# Mutants of a minibinder against the tail terminator

Target, the tail terminator: MASVIPPDLELFLTGWLRSNITDVAGLQVGNRIPDDYDGSYPLVVVRDDGGTQSADRVTFDRSIGVNVLGWTRNDTKPCRDLAACVYGVLTGEPGILIGFAEGSRICAVVSDGCNGPYPVGEDAAWCRYYMTVEYSTAGIRQP

Starting binder: SLEEKLDKEIMKAVRKVANILIKLAKKKAKEKGDKDYVNAAALLRKALKTAKNAKEMVAALKEVYKMPGMVKLTQKDQEDENN

In silico complex, binder last:
């Protein structure tokens, strides 16, 4: 039985962000918030929240949740600016689509599934912004 | 077959990307004069005519992405949607 699986977008997108955002001092990009995170450095966290497979089984829609964290809750501008930058890198065409050549399998940005960035309230000392980006992707054939 | 359907879907995606890049490279070649833009457009137009499958088309995209001018283009457009 042949199978087709979704691409590993957490791996691709974290690398893509590191390569394309090079002017933010101390920026860390990963797929989880470290347990000991204290807000002392800018942090972007990418999470693949899943999605649907097409009826013909060869494409997957993937909803990607992204947190942008850092600085202080009393000075939101730098975090908001980084979040806007992240949103642009992840949704900008043709830029994100060129990543297909790097193995992303991203075929389109699904505009109806893209929201934010917007601030998220919390008790932490640091600022947090959240966004959702949705992609249509070509699957990976398993031998 | 599943293999054929997947190849067709990948080919659709990569041809879309190739056409977008050709248009962008032609615009930038006129504005900037960098030979990488001209070379990228020519390579992609040839690939659109000659590639037999998705793998060949993806290979052409990878070659274009290695060109320094084309890498700079993607980096400069991170925050800018003026294309």
């Amino acid at each position: 039985m042949a199978s087709v699986i979704p691409p590993d977008l957490e791996l691709f997108l974290t690398g893509w962000l590191r390569s394309n955002i090079t002017d933010v001092a101390g920026l860390q990009v990963g797929n989880r918030i470290p347990d000991d995170y204290d807000g002392s450095y800018p942090l972007v966290v990418v999470r693949d929240d899943g999605g649907t497979q097409s009826a013909d089984r060869v494409t997957f829609d993937r909803s990607i949740g992204v947190n942008v964290l850092g600085w202080t809750r009393n000075d939101t501008k730098p975090c908001r600016d980084l979040a806007a930058c992240v949103y642009g890198v992840l949704t900008g065409e043709p830029g994100i689509l060129i990543g297909f050549a790097e193995g992303s399998r991203i075929c389109a940005v699904v505009s109806d599934g893209c929201n934010g960035p917007y601030p998220v309230g919390e008790d932490a000392a640091w600022c947090r912004y959240y966004m959702t980006v949705e992609y249509s992707t070509a699957g990976i054939r398993q031998p | 077959s599943l293999e054929e359907k997947l190849d067709k879907e990948i080919m659709k995606a990569v041809r879309k990307v190739a056409n977008i890049l050709i248009k962008l490279a032609k615009k930038k070649a006129k504005e900037k004069g960098d030979k990488d833009y001209v070379n990228a457009a020519a390579l992609l137009r040839k690939a659109l005519k000659t590639a037999k499958n998705a793998k060949e088309m993806v290979a052409a995209l990878k070659e274009v992405y290695k060109m320094p001018g084309m890498v700079k283009l993607t980096q400069k457009d991170q925050e800018d949607e003026n294309n």

Every structure and outcome here comes from computation, and none is measured.

## Helices 1 and 3 and the neighbouring loop

Q: What do V58E and Y65Q, both in helix 3, do to the starting binder?

A: Predicted affinity is higher, and this mutant becomes the current lead. Binder V58 has no stable partner, whereas E58 forms a salt bridge with target R105. Binder Y65 lies against target I98 and E102, while the smaller glutamine meets target A101. Binder K16 also gains a hydrogen bond to the backbone of target C107. The charge pair is a plausible benefit, but neither mutation is tested alone.

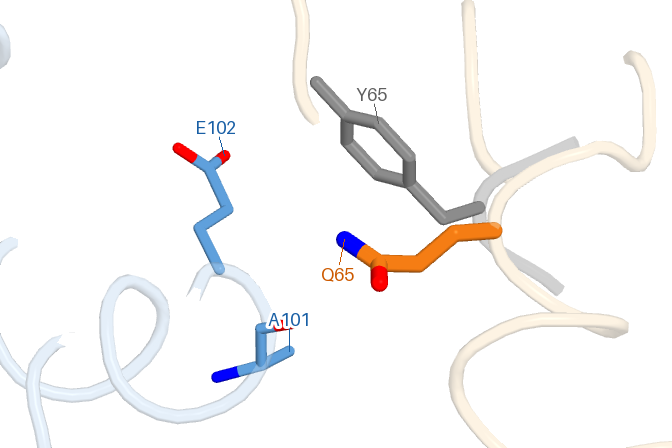
Y65Q near target A101 and E102, with the old binder laid onto the new pose, the old side chain gray, the new one orange and target residues blue. Only one of the repeated predictions is pictured each time, with dashes for its possible hydrogen bonds; a bond that most other predictions lack is treated as absent in the text.

Q: How does the current lead respond to L2F in helix 1 and K76I in helix 4?

A: The mutant scores far below it. Binder F2 keeps leucine's contacts with target V4 and V58 but loses target R57. Binder I76 touches target V89, leaving the lysine's polar neighbours, target S19, N20 and T22. Binder K5, L6 and E9 also lose contacts, so the rigid ring may unseat helix 1.

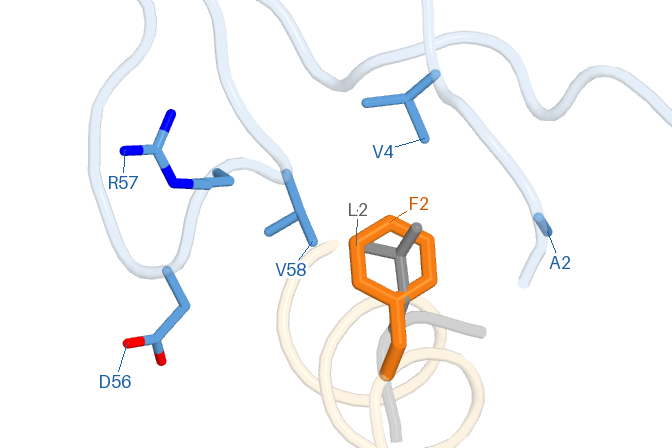
L2F among target A2, V4, D56, R57 and V58.

Q: What follows from I20N in helix 1 and T74D in the loop?

A: Predicted affinity is lower than the current lead's. Binder I20 spans target P94, L97 and I98, of which asparagine reaches only the proline. Binder T74 rests on target I98, while aspartate just grazes target G95. Both new side chains are probably too polar for this hydrophobic patch.

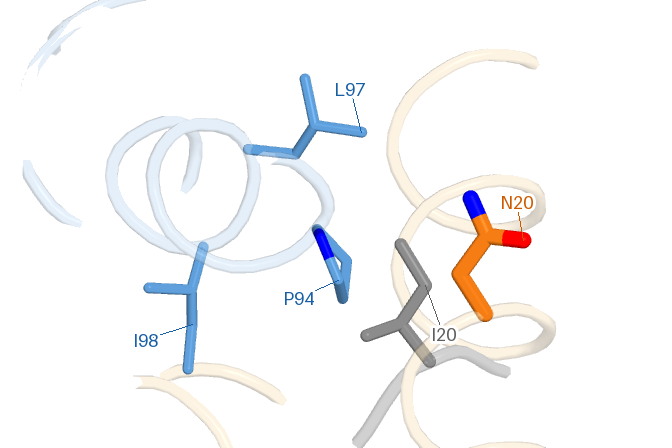
I20N beside target P94, L97 and I98.

Q: What does I10E, in helix 1, do by itself?

A: It scores far above the current lead and takes its place. Binder I10 touches only target F100. Glutamate keeps that contact and adds salt bridges to target R105 and R141. It seems to suit a mixed site, offering its carbon stem to the aromatic ring and its charged tip to the arginines.

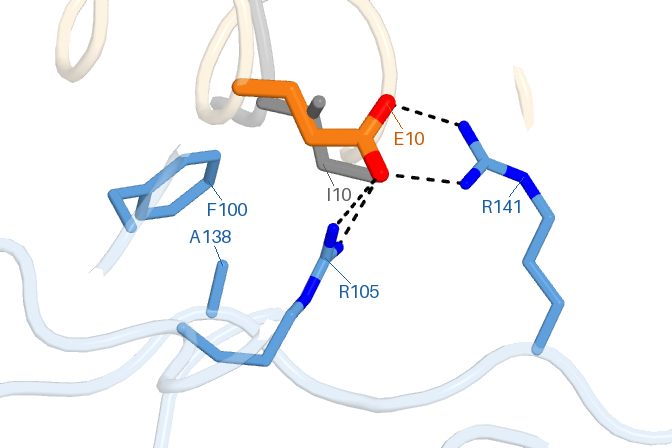
I10E with target F100, R105, A138 and R141.

Q: With binder E10 in place, how do K5F and L21A in helix 1 fare?

A: Predicted affinity is far lower. In the current lead, binder K5 leans on target V58, and binder L21 on target P94 and I98. Alanine would cover less of that patch and phenylalanine adds bulk, but the mutant cannot be placed reliably, so its contacts offer no explanation.

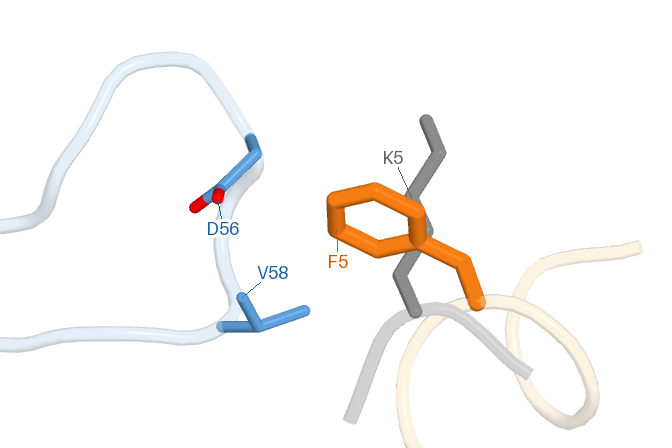
K5F near target D56 and V58.

Q: What about L6E and A13Q, on the same helix?

A: This pair scores far below the current lead. Binder L6 normally sits among target M1, V58 and R141, with binder A13 against target F100 and C107. The mutant has no dependable modelled position. A partly buried charge or crowding at the alanine's site could be responsible, though both are guesses.

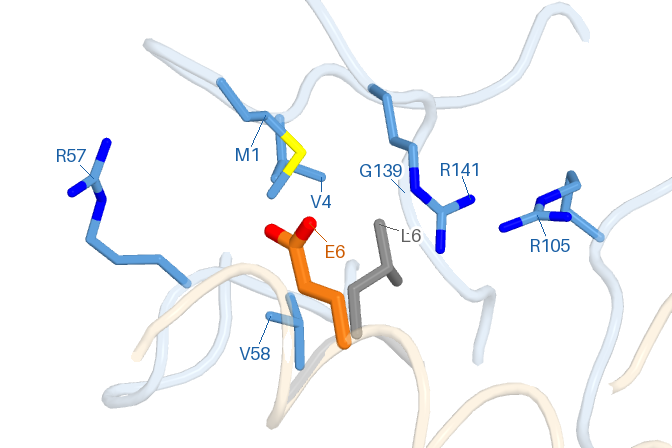
L6E laid onto the earlier design's pose, near target M1, V4, V58, R105 and R141.

## The loop, helix 4 and the patch around target P94

Q: What happens with V71G in the loop and E81L in helix 4?

A: Predicted affinity is higher, so both mutations join the current lead. Neither old residue holds a steady contact. Binder L81 now rests on target P94, a natural nonpolar pairing, while binder G71 only brushes target W16 and I98. Binder Q65 gains a hydrogen bond to the backbone of target I98. Glycine may let the loop settle, but its share cannot be separated from leucine's.

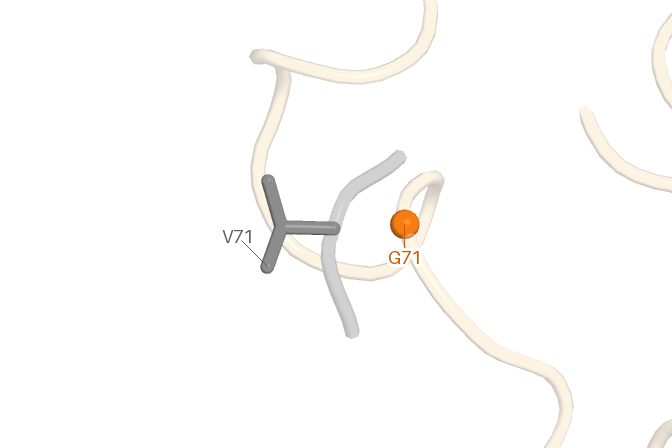
V71G, with the old binder laid onto the new pose and no target residue close enough to draw.

Q: Where do L73V in the loop and Q78F in helix 4 leave the design?

A: It scores below the current lead. Binder L73 covers target P94, G95 and I98, and the shorter valine keeps only the last. Binder F78 touches target P94 but cannot make glutamine's hydrogen bond to the backbone of target G95. Binder L81 and N82 lose contacts too, suggesting that helix 4 shifts.

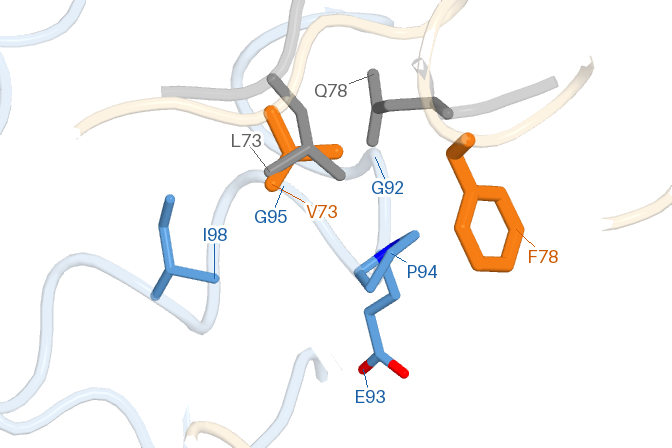
L73V and Q78F beside target G92, E93, P94, G95 and I98.

Q: What is the effect of Q65Y in helix 3 with L81Y in helix 4?

A: The mutant has lower predicted affinity. Binder Y65 meets target E102, giving up the hydrogen bond to the backbone of target I98, a residue that binder I20 and L21 also stop touching. Binder Y81 lies on target P94, as leucine does.

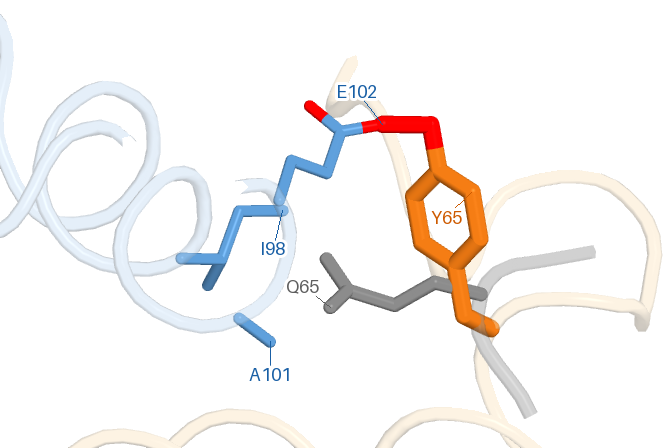
Q65Y near target I98, A101 and E102.

Q: And L81Y alone?

A: It scores about level with the current lead, which keeps L81. Either side chain covers target P94. This points to Q65Y as the cost in the previous pair, perhaps through the lost hydrogen bond.

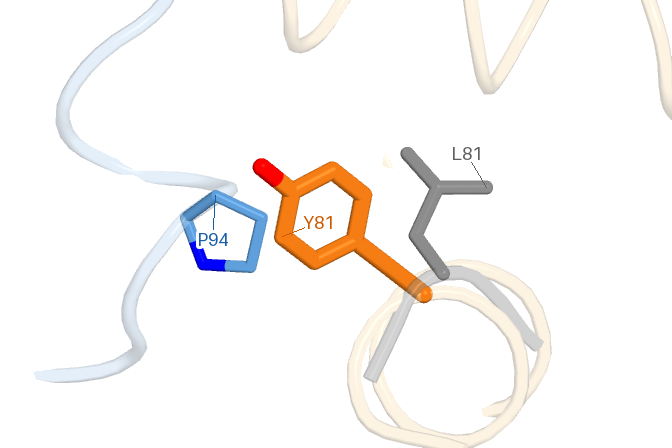
L81Y beside target P94.

Q: How do L21F in helix 1 and K62M in helix 3 compare with the current lead?

A: Together they score below it. Binder residue 21 touches target I98 either way, but binder M62 loses lysine's contact with target A101. The salt bridge from binder E58 and the hydrogen bond from binder Q65 also disappear, so one or both mutations may displace helix 3.

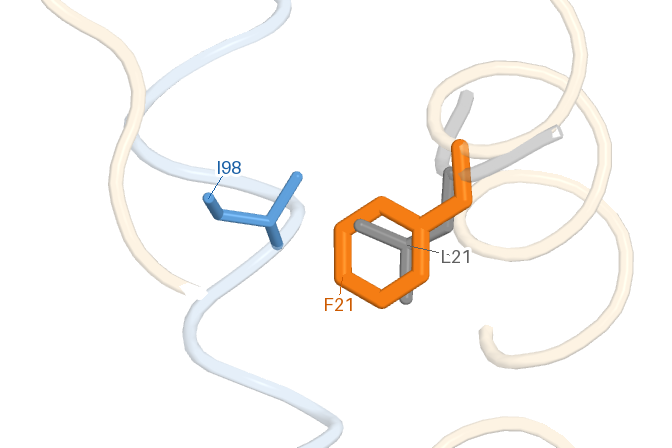
L21F beside target I98.

Q: What comes of G71K in the loop and N82D in helix 4?

A: Predicted affinity is far lower. Binder K71 finds no stable partner where glycine skims target W16 and I98. Binder N82 hydrogen-bonds to the backbone of target E93, which aspartate hardly reaches. Aspartate lacks the amide donor and may be repelled by that glutamate. The bridge from binder E58 to target R105 also goes, so the cause need not be local.

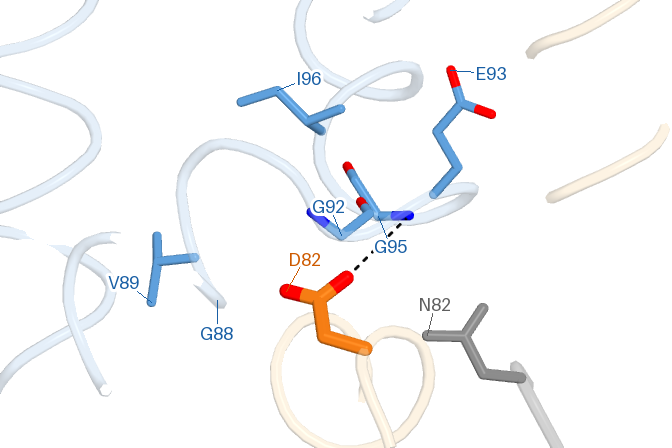
N82D near target V89, G92, E93 and G95, with the old binder laid onto the new pose.

Q: What do L21D in helix 1 and L73D in the loop change?

A: The mutant scores below the current lead. Both leucines contact target I98, with binder L73 also covering target P94 and G95. Binder D21 only grazes target I98, and binder D73 leaves the patch for a faint contact with target S19. Short, charged side chains probably prefer water to this nonpolar surface.

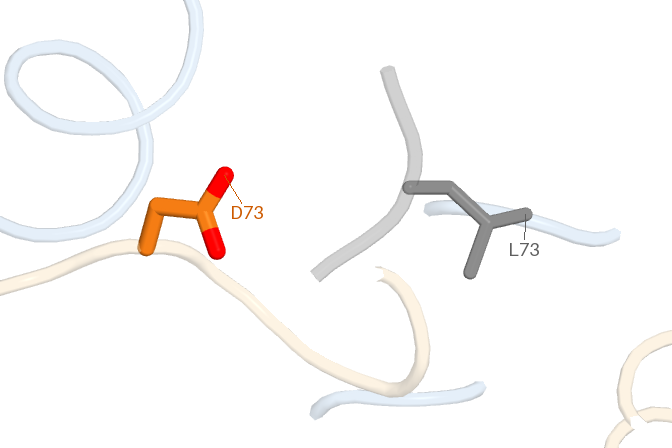
L73D, with the old binder laid onto the new pose and no target residue near enough to show.

## Polar contacts around the hydrophobic patch

Q: How does L73V in the loop fare alongside E9L in helix 1?

A: Predicted affinity is about unchanged, and the current lead stays. Binder L9 keeps target V58 and T59, adds target A138 and removes a negative charge near target D56. Binder V73 loses target P94 but holds target G95 and I98. Valine may be tolerable, which would implicate Q78F earlier, or E9L may offset its cost.

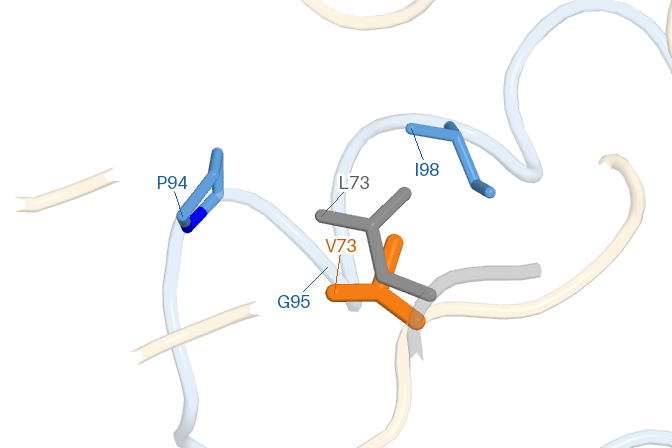
L73V with target P94, G95 and I98.

Q: What results from Q65N in helix 3 and Q78V in helix 4?

A: This mutant scores below the current lead. The glutamines' hydrogen bonds to the target backbone at I98 and G95 both vanish. Binder N65 is probably too short to reach, and valine has no polar side-chain group. Binder V78 does nestle against target P94, G95 and I98, apparently without making up the difference.

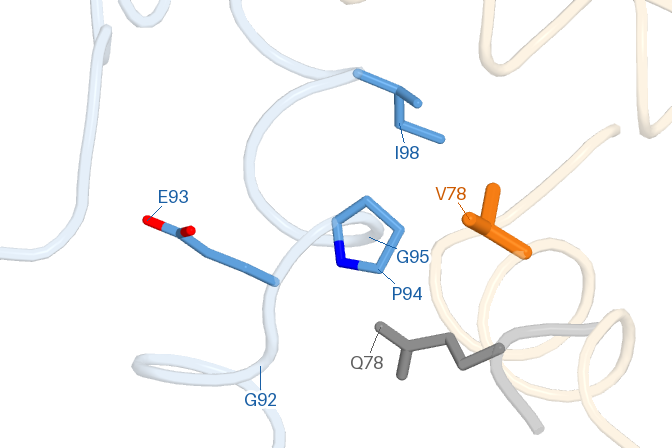
Q78V among target G92, E93, P94, G95 and I98.

Q: What about I20Y in helix 1 with E58Y in helix 3?

A: Predicted affinity is far lower than the current lead's. Binder Y20 retains target P94 but loses target L97 and I98. Binder Y58 touches target F100 and A101, and trades the salt bridge with target R105 for a hydrogen bond. Poorer fit and lost charge pairing may both contribute.

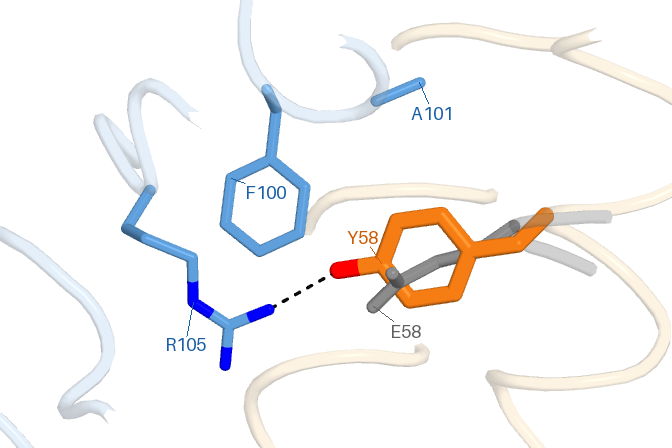
E58Y near target F100, A101 and R105.

Q: What does E9D do in helix 1?

A: It scores about the same as the current lead and is not kept. Binder E9 lies against target V58 and T59, while the shorter aspartate only skims them. Close packing here appears to matter little.

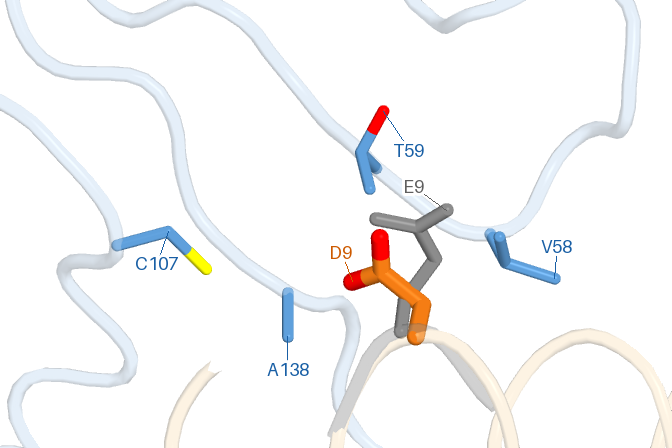
E9D with target V58, T59, C107 and A138.

Q: How do E3M in helix 1 and K72R in the loop fare?

A: Predicted affinity is roughly level, so neither is carried forward. Binder M3 still touches target R141 but loses the salt bridge, while binder D7 gains one there. Binder R72, like lysine, hydrogen-bonds to target S19, and it exchanges target N20 for contact with target W16 and a salt bridge to target E102. Gains and losses may cancel.

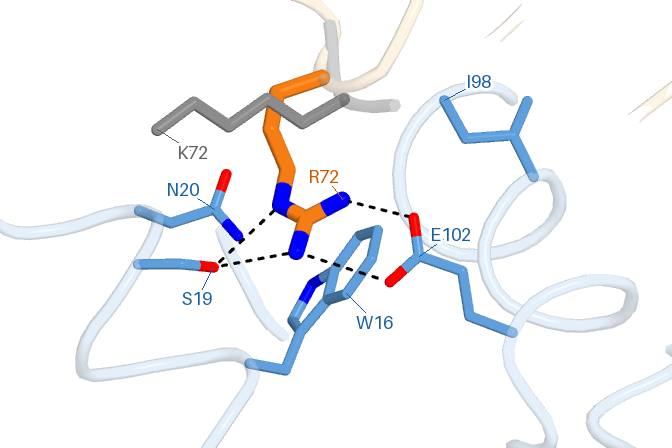
K72R among target W16, S19, N20, I98 and E102.

## The whole interface

The best-scoring design carries I10E, V58E, Y65Q, V71G and E81L. Its interface is modelled with confidence, and its predicted affinity is far higher than the starting binder's.

Final binder: SLEEKLDKEEMKAVRKVANILIKLAKKKAKEKGDKDYVNAAALLRKALKTAKNAKEMEAALKEVQKMPGMGKLTQKDQEDLNN

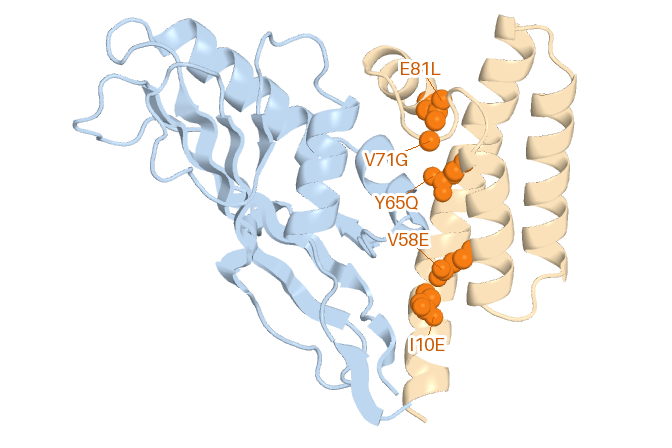
The final complex, with the target pale blue, the binder pale orange and side chains that differ from the start as orange spheres.

The predictions favor acidic side chains facing target R105 and R141. Glutamate at binder position 10 reaches both and is the only gain traced to a single added mutation. Binder E58 also pairs with target R105.

The remaining preferences rest mostly on paired mutations. Aliphatic residues at binder positions 20, 21 and 73 suit the patch of target P94, L97 and I98, with leucine or tyrosine at binder 81. Binder L2 and L6 cover the area around the target's N terminus. Binder Q65, Q78 and N82 supply amides that reach the target backbone, and small residues are favored at binder 13 and 71.

Binder positions 3, 9 and 72 tolerate the changes tried. The predictions argue against polar or charged side chains on the hydrophobic patch, aromatic rings at binder 2, 5, 20, 21 or 65, and giving up backbone hydrogen bonds for extra packing.